# Recognition of endoribonuclease YbeY by a designed minibinder

The target, endoribonuclease YbeY from Planctomycetaceae: MIDIEITDHQSIASIDPKPIQTLLKHVFETEGFPEAEISIALVDNQQIHKVNRDFLNHDYPTDVISFVLNGSEDSVSHNHDHADPDFPEPLIGEVIVSVETAAGMAAENNWCIASEVLLYCLHGSLHLCGYDDLVASERNRMRERERFYLLPLGLDPQVDPSD

The starting binder, 64 residues long: NSPEVVAEIYSRILRRAEGRNPVAIPSGRDPPSSPPERDPELVLRRLREALAAYLAELRRQAAQ

Backbone model:
């Protein structure tokens, strides 16, 4: 069972949780997590700035912060996050998304705010699934996976290729 | 409002991380993120300390 709870803590924009829940349920199923308990917090820049500063020592806001809340003693699979298929451990995670950052980026990129928020939720959820983006090859794989999920919805999350 | 929201988020994370090994991932999509914090004891300590700080701030606001 995949349970995705969205808690809206901001007033920047009206965000419909259903498209987010629908996409992310598909993502967790496709990535091999048939049981997941995911909480998404929609926040503003002041709120996410506090989290970034206090926790990660970054004194500025950001678009998304993720917490993977469960692990096992053997910390299986850093490659594909495969659990024992007979007794899969549920994925437990928290994703914090700034709608205010999304609004700014949507305006710059001529996207609607809801699409940018969806992208941030997807990005954070892929981190929960074990994707990384610390180096260029990992970032490319993350961006290809984001496109994989968004292109069928008519969304192309293109980013300036200069990185 | 902001201290109340952050305290609510941290309380939820701490409750859900009980008996588990949390990892914090500071992954901004653009620019590229810092490395994750993979030491669960450090993640839990930072969550507890940050929550305590925000609860203290809320008490100060209530005293005004």
């Amino acid at each position: 069972m995949i349970d995705i709870e969205i808690t809206d803590h901001q007033s920047i924009a009206s965000i419909d949780p259903k498209p987010i829940q629908t996409l992310l349920k598909h993502v967790f199923e496709t990535e091999g997590f048939p049981e997941a308990e995911i909480s998404i917090a929609l926040v503003d820049n002041q709120q996410i700035h506090k989290v970034n500063r206090d926790f990660l020592n970054h004194d500025y806001p950001t678009d998304v912060i993720s917490f993977v809340l469960n692990g096992s003693e053997d910390s299986v699979s850093h490659n594909h996050d495969h659990a024992d298929p007979d007794f899969p451990e549920p994925l437990i995670g928290e994703v914090i998304v700034s709608v205010e950052t999304a609004a700014g980026m949507a305006a710059e990129n001529n996207w609607c705010i809801a699409s940018e928020v969806l992208l941030y939720c997807l990005h954070g959820s892929l981190h929960l699934c074990g994707y990384d983006d610390l180096v260029a090859s990992e970032r490319n794989r993350m961006r290809e996976r984001e496109r994989f999920y968004l292109l069928p919805l008519g969304l192309d999350p293109q980013v300036d290729p200069s990185d | 409002n902001s201290p109340e929201v952050v305290a609510e988020i941290y309380s939820r994370i701490l409750r859900r991380a009980e008996g588990r090994n949390p990892v914090a991932i500071p992954s901004g999509r653009d620019p590229p993120s810092s490395p994750p914090e993979r030491d669960p004891e450090l993640v839990l300590r930072r969550l507890r300390e940050a929550l305590a700080a925000y609860l203290a701030e809320l008490r100060r606001q209530a005293a005004q």

The site spanned the target's sheet and neighbouring helices. The binder's first helix lay across target His9, Gln47, Glu94 and Ile96, and a short strand paired with target Ser66 and Val68. The following loop reached target His123, His127 and Asp133, while the second helix rested against target Asp54 and Phe55. All structures and outcomes here were computed rather than measured, and real binding may differ.

## A17L and I25L

The candidate carrying A17L and I25L was a far poorer predicted binder than the start. In the first helix, Leu17 turned a marginal contact with target Leu69 into packing. In the strand, Leu25 kept isoleucine's backbone hydrogen bond and its contacts with target Ser66, Val68 and His127. These contacts did not explain the loss, and the start remained the working design.

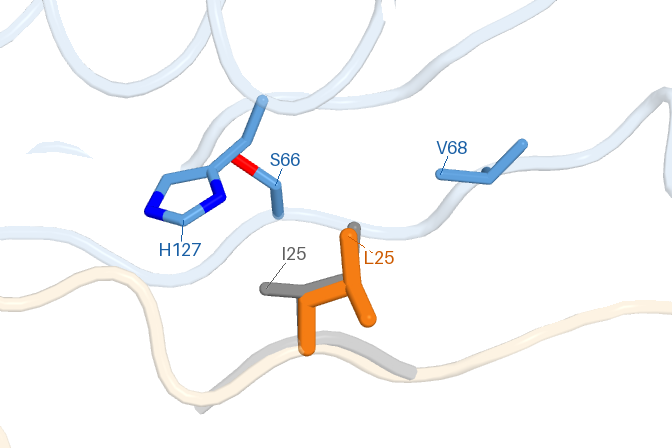
I25L beside target Ser66, Val68 and His127, with the old side chain gray, the new one orange and target residues blue. In every panel, a dashed line is a polar contact in that particular model; the text counts only contacts that most of the models share.

## A17L and S27H

Pairing A17L with the loop swap S27H was predicted to diminish binding. Leu17 again met target Leu69. His27 gained a backbone bond to target Ser66 but gave up serine's hydrogen bonds to target His127 and Asp133, and binder Arg16 lost its salt bridge. These polar losses may have mattered, though neither swap was isolated.

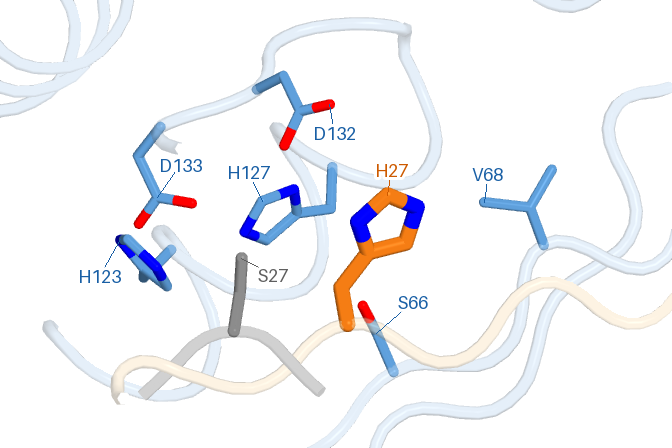
S27H among target Ser66, His123, His127 and Asp133.

## S33P and S34A

With S33P and S34A, the candidate outperformed the working design in silico. Ser33 and Ser34 had hydrogen-bonded to target Asp133 and His58, respectively. Pro33 instead rested against target Asp133 and Leu134, while Ala34 only grazed the surface. Proline offers a nonpolar ring and restricts the backbone, either of which may have suited this loop. Both swaps were carried forward.

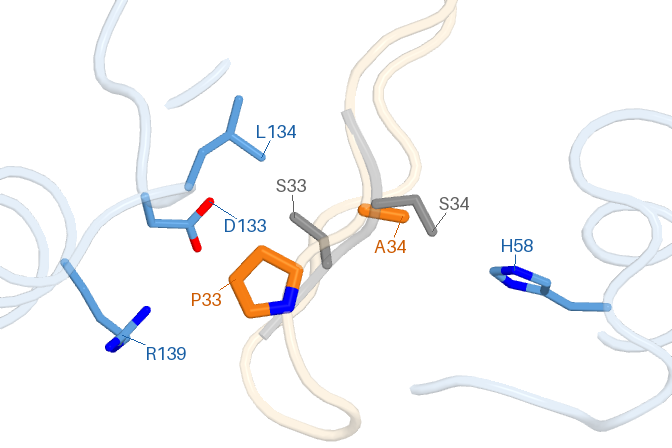
S33P and S34A near target His58, Asp133 and Leu134.

## I25V

I25V alone was predicted to destabilize the complex greatly. Valine, one carbon shorter, preserved the strand's contacts with target Ser66 and His127, but binder Ser27 lost hydrogen bonds to target His127 and Asp133 and gained one to Val64. Isoleucine's bulk may have helped position the adjoining loop, and it was retained.

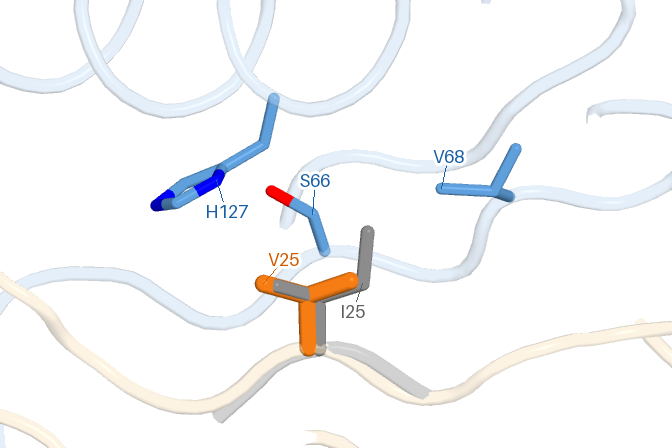
I25V against target Ser66, Val68 and His127.

## P22V and R46Y

The combination of P22V and R46Y was expected to be a much weaker binder. Just before the strand, Val22 kept proline's contact with target Leu69 and added Phe67. In the second helix, Tyr46 still touched target Phe55 but lacked arginine's hydrogen bond to its backbone. Losing either that bond or proline's rigidity could have been costly.

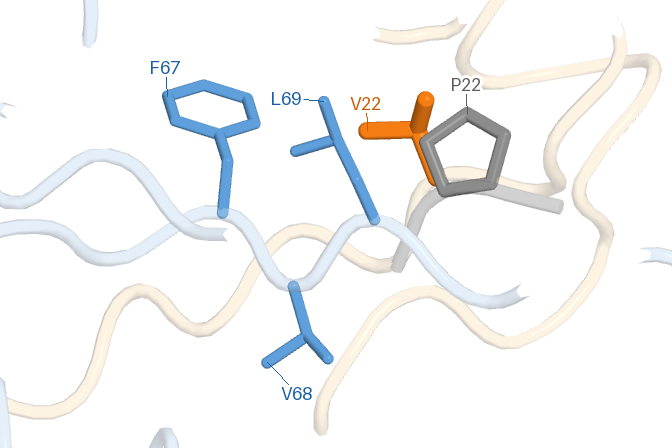
P22V beside target Phe67, Val68 and Leu69.

## S2T and N21Q

The candidate with S2T and N21Q underperformed in silico. At the start of the first helix, Thr2 kept the hydrogen bond to target Gln46 and touched target Gln47, which binder Val6 no longer did. In the loop, Gln21 preserved a backbone bond to target Gly71. Such small rearrangements left the cause unclear.

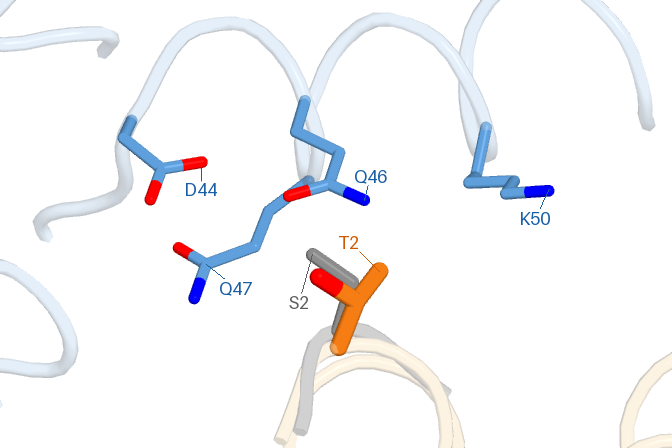
S2T near target Gln46, Gln47 and Lys50.

## V5A

V5A gave a poorer predicted binder. Alanine still reached target His9 and Gln47 from the first helix, but presumably covered them less fully than branched valine. Binder Ser2 also lost its hydrogen bond to target Gln46.

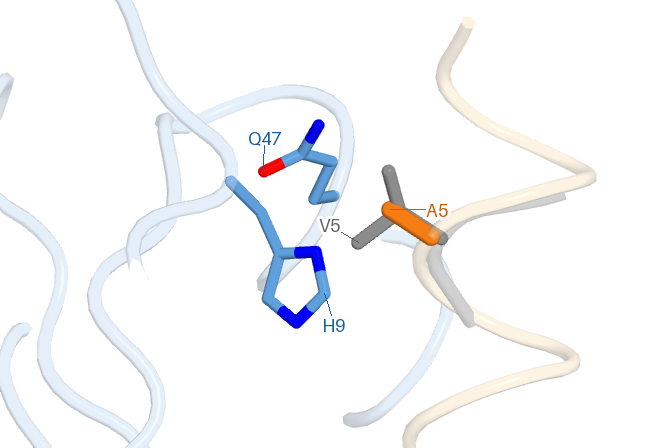
V5A beside target His9 and Gln47.

## R46K and Y54F

Together, the second-helix swaps R46K and Y54F were predicted to diminish binding sharply. Lys46 reproduced arginine's contacts with target Phe55. Tyr54 had leaned on target Lys50 and hydrogen-bonded to target Asp54, whereas phenylalanine, lacking the hydroxyl, held no persistent contact. That made Y54F the likelier cause, although it was not tested alone.

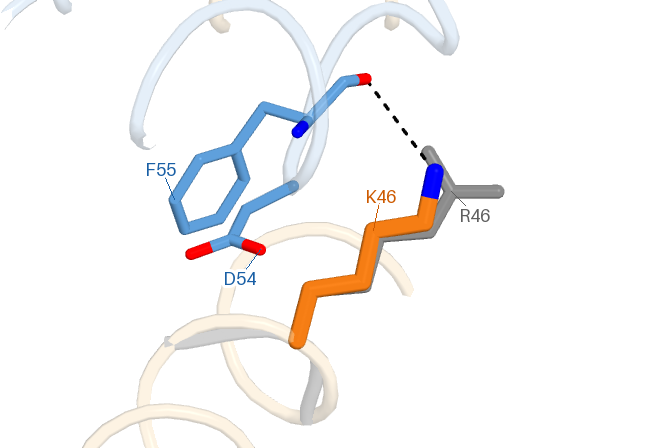
R46K next to target Asp54 and Phe55.

## R16H and P26R

The candidate bearing R16H and P26R underperformed by a wide margin in silico. From the first helix, Arg16 had formed a salt bridge with target Glu94 and hydrogen bonds to the backbone of target Glu37 and Gly93. The shorter histidine met only target Ile92. Arg26 exchanged proline's contact with target Leu56 for others, including a salt bridge to target Asp132, and took over binder Ile25's backbone bond to target Ser66. The strand pairing thus slipped by one residue, which may have compounded the loss of Arg16.

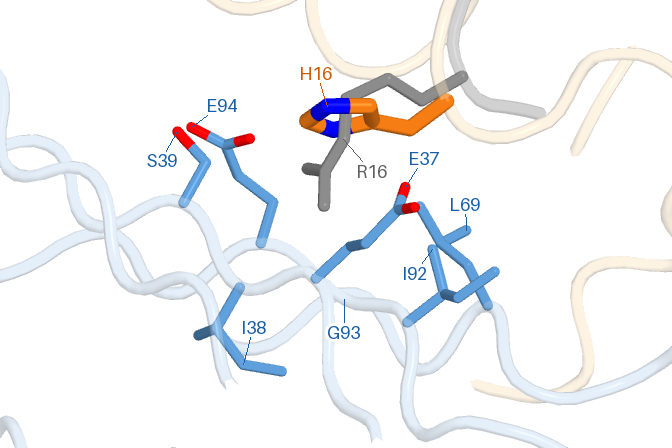
R16H among target Glu37, Ile92, Gly93 and Glu94.

## D30Y and P31D

The loop swaps D30Y and P31D were predicted to boost binding. Asp30 had offered only a backbone bond to target Asp63. Tyr30 kept it, laid its ring against target Asp63, Met105 and Tyr120, and hydrogen-bonded to target Glu116. Asp31 bonded to target Thr62, which proline had scarcely reached, though it brought a like charge near target Asp63. The new contacts apparently outweighed any repulsion, and both swaps entered the working design.

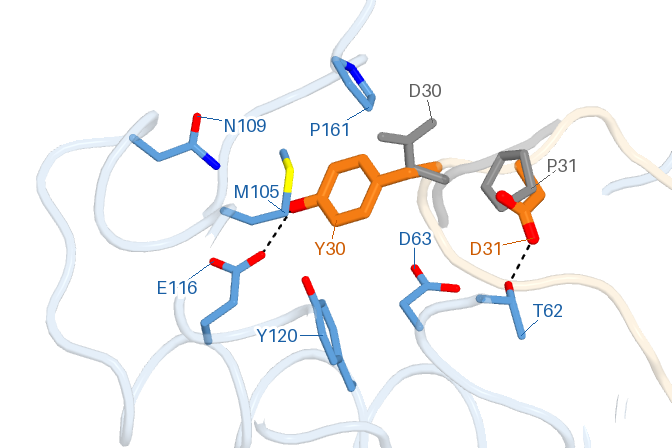
D30Y and P31D with target Thr62, Asp63, Met105, Glu116 and Tyr120.

## R20Y

R20Y left predicted binding about the same. In the loop after the first helix, tyrosine kept arginine's contacts with target Asn70 and Ile92 but not Leu69. A positive charge seemed dispensable here, but the working design kept Arg20.

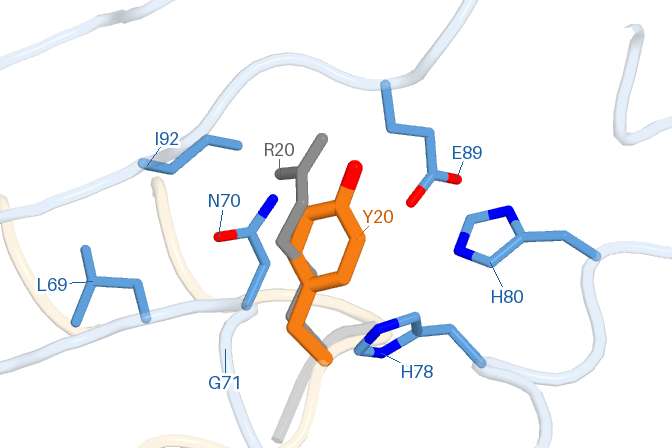
R20Y near target Leu69, Asn70 and Ile92.

## V5A and I25V

Combining V5A and I25V yielded a weaker expected binder. Both shortened side chains kept their target partners, while binder Ser2 lost its bond to target Gln46 and binder Tyr10 its packing against target Asp54. The contacts did not explain why the penalty was milder than for I25V alone in the earlier working design.

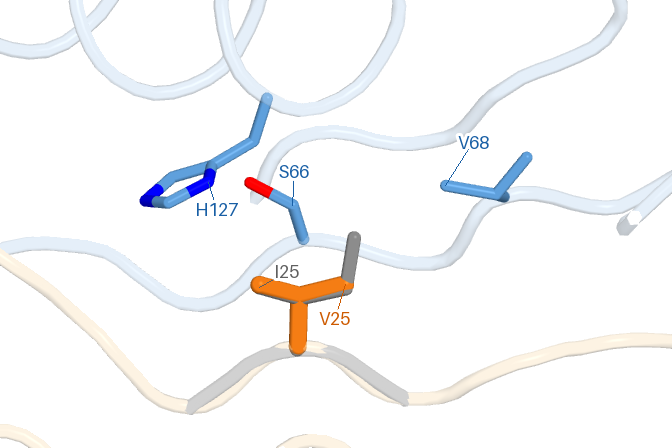
I25V alongside target Ser66, Val68 and His127.

## R12G and Y54Q

The candidate with R12G and Y54Q roughly matched the working design in silico and was not adopted. Gly12, in the first helix, gave up a hydrogen bond to target Ser39 and a salt bridge with target Glu94. Gln54 lost tyrosine's packing but, unlike phenylalanine earlier, still hydrogen-bonded to target Asp54. Unless the swaps offset each other, this suggested that Arg12 was expendable and that binder position 54 needed a donor more than a ring.

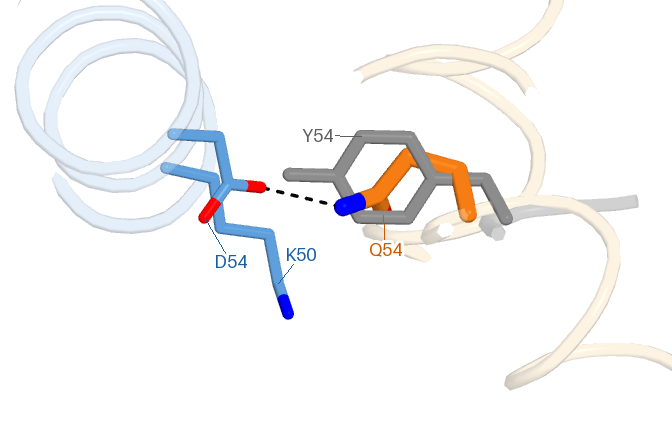
Y54Q beside target Lys50 and Asp54.

## E8S and P22Y

E8S with P22Y made a much poorer predicted binder. In the first helix, Ser8 only brushed target His9, against which glutamate had packed. Tyr22 met target Val68 in place of Leu69, and binder Arg16 and Arg20 lost contacts nearby. The large ring may have disturbed the approach to the strand, but its effect could not be separated from that of E8S.

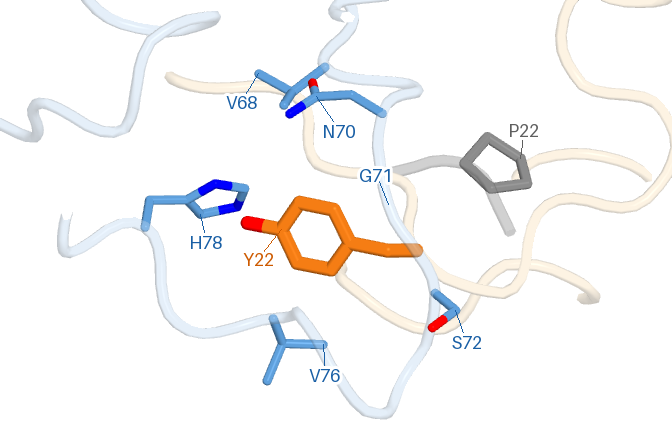
P22Y near target Val68, Asn70 and Gly71, with the old binder superimposed on the new pose.

## I25W and Y30F

I25W and Y30F were jointly predicted to destabilize the complex. Trp25 kept the strand's contacts and extended to target Asp132. Phe30 still touched target Asp63 and Met105, but lost target Tyr120 and the hydrogen bonds to Asp63 and Glu116. This pointed to a role for tyrosine's hydroxyl, though tryptophan's bulk may also have contributed.

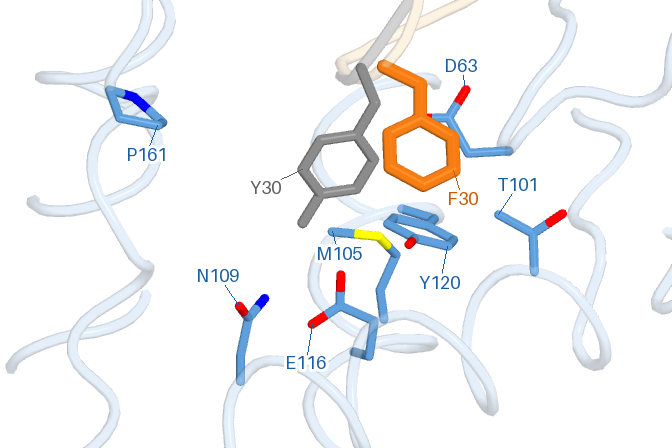
Y30F among target Asp63, Met105, Glu116 and Tyr120.

## I13W and Y30R

The candidate carrying I13W and Y30R was expected to be a far weaker binder. In the first helix, Trp13 kept target Phe67 and Glu94, left Leu69, and reached Val51, Phe55 and Ile96. Arg30 replaced tyrosine's hydrogen bond to target Glu116 with a salt bridge. These gains did not account for the result, but binder Ile9 lost contact with target Ile96, hinting at crowding under the helix.

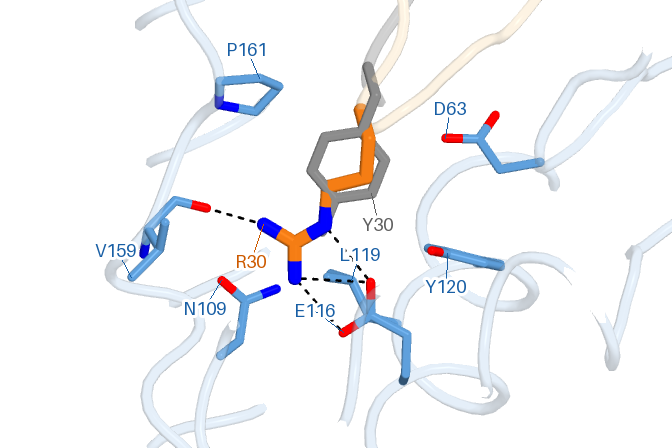
Y30R with target Asp63, Glu116, Tyr120 and Val159.

## A24L

A24L was predicted to stabilize the complex. From the strand, alanine had touched only target Phe67, whereas leucine reached target Phe55 as well. The longer nonpolar side chain probably filled space beside the two aromatic rings, and the strand pairing stayed intact. The swap was kept.

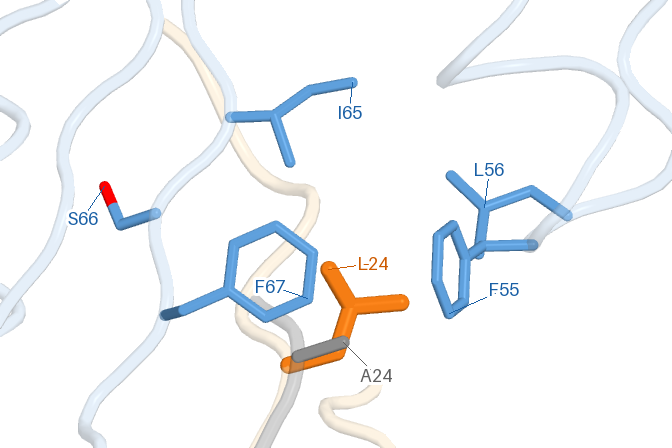
A24L beside target Phe55 and Phe67.

## A24L, D30Y, P31D, S33P and S34A together

The best design overall carried these five swaps. It was a far better predicted binder than the start, and its interface was modelled with confidence.

Its sequence: NSPEVVAEIYSRILRRAEGRNPVLIPSGRYDPPAPPERDPELVLRRLREALAAYLAELRRQAAQ

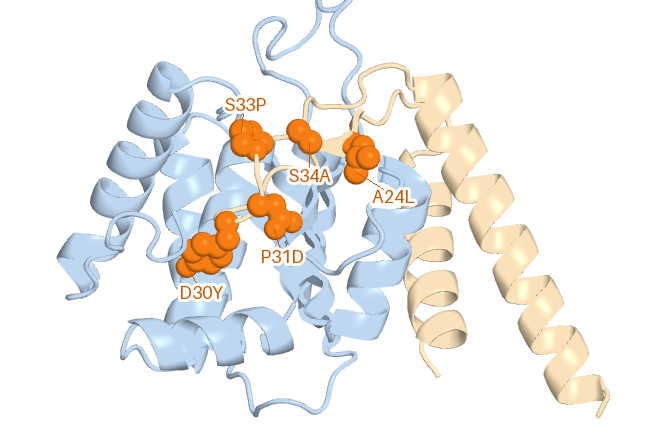
The whole final complex, with the target pale blue, the binder pale orange and side chains that differ from the start as orange spheres.

## What the predictions favored

The predictions favored a binder strand paired through Val23 and Ile25 with target Val68 and Ser66, with leucine at position 24 to cover target Phe55 and Phe67. Isoleucine was preferred at 25: every candidate with valine, leucine or tryptophan there fell behind, although only valine was tested alone.

In the binder's long loop, the favored pairs were Tyr30 with Asp31, supplying aromatic packing and hydrogen bonds, and Pro33 with Ala34, offering nonpolar surface near target Leu134. Ser27 bonded to target Asp133, and Arg29, never varied, formed a salt bridge with target Glu146. On the binder's helices, the best models had aliphatic side chains at 5, 9 and 13, arginine at 16 and 46 to reach the target backbone, and a hydrogen-bond donor at 54 facing target Asp54. Positions 12 and 20 appeared tolerant.

The predictions argued against shrinking binder Val5 or Ile25. On the less certain evidence of paired swaps, they also disfavored replacing Pro22 or Arg16, placing tryptophan at 13 or arginine at 26, and turning Tyr30 or Tyr54 into phenylalanine.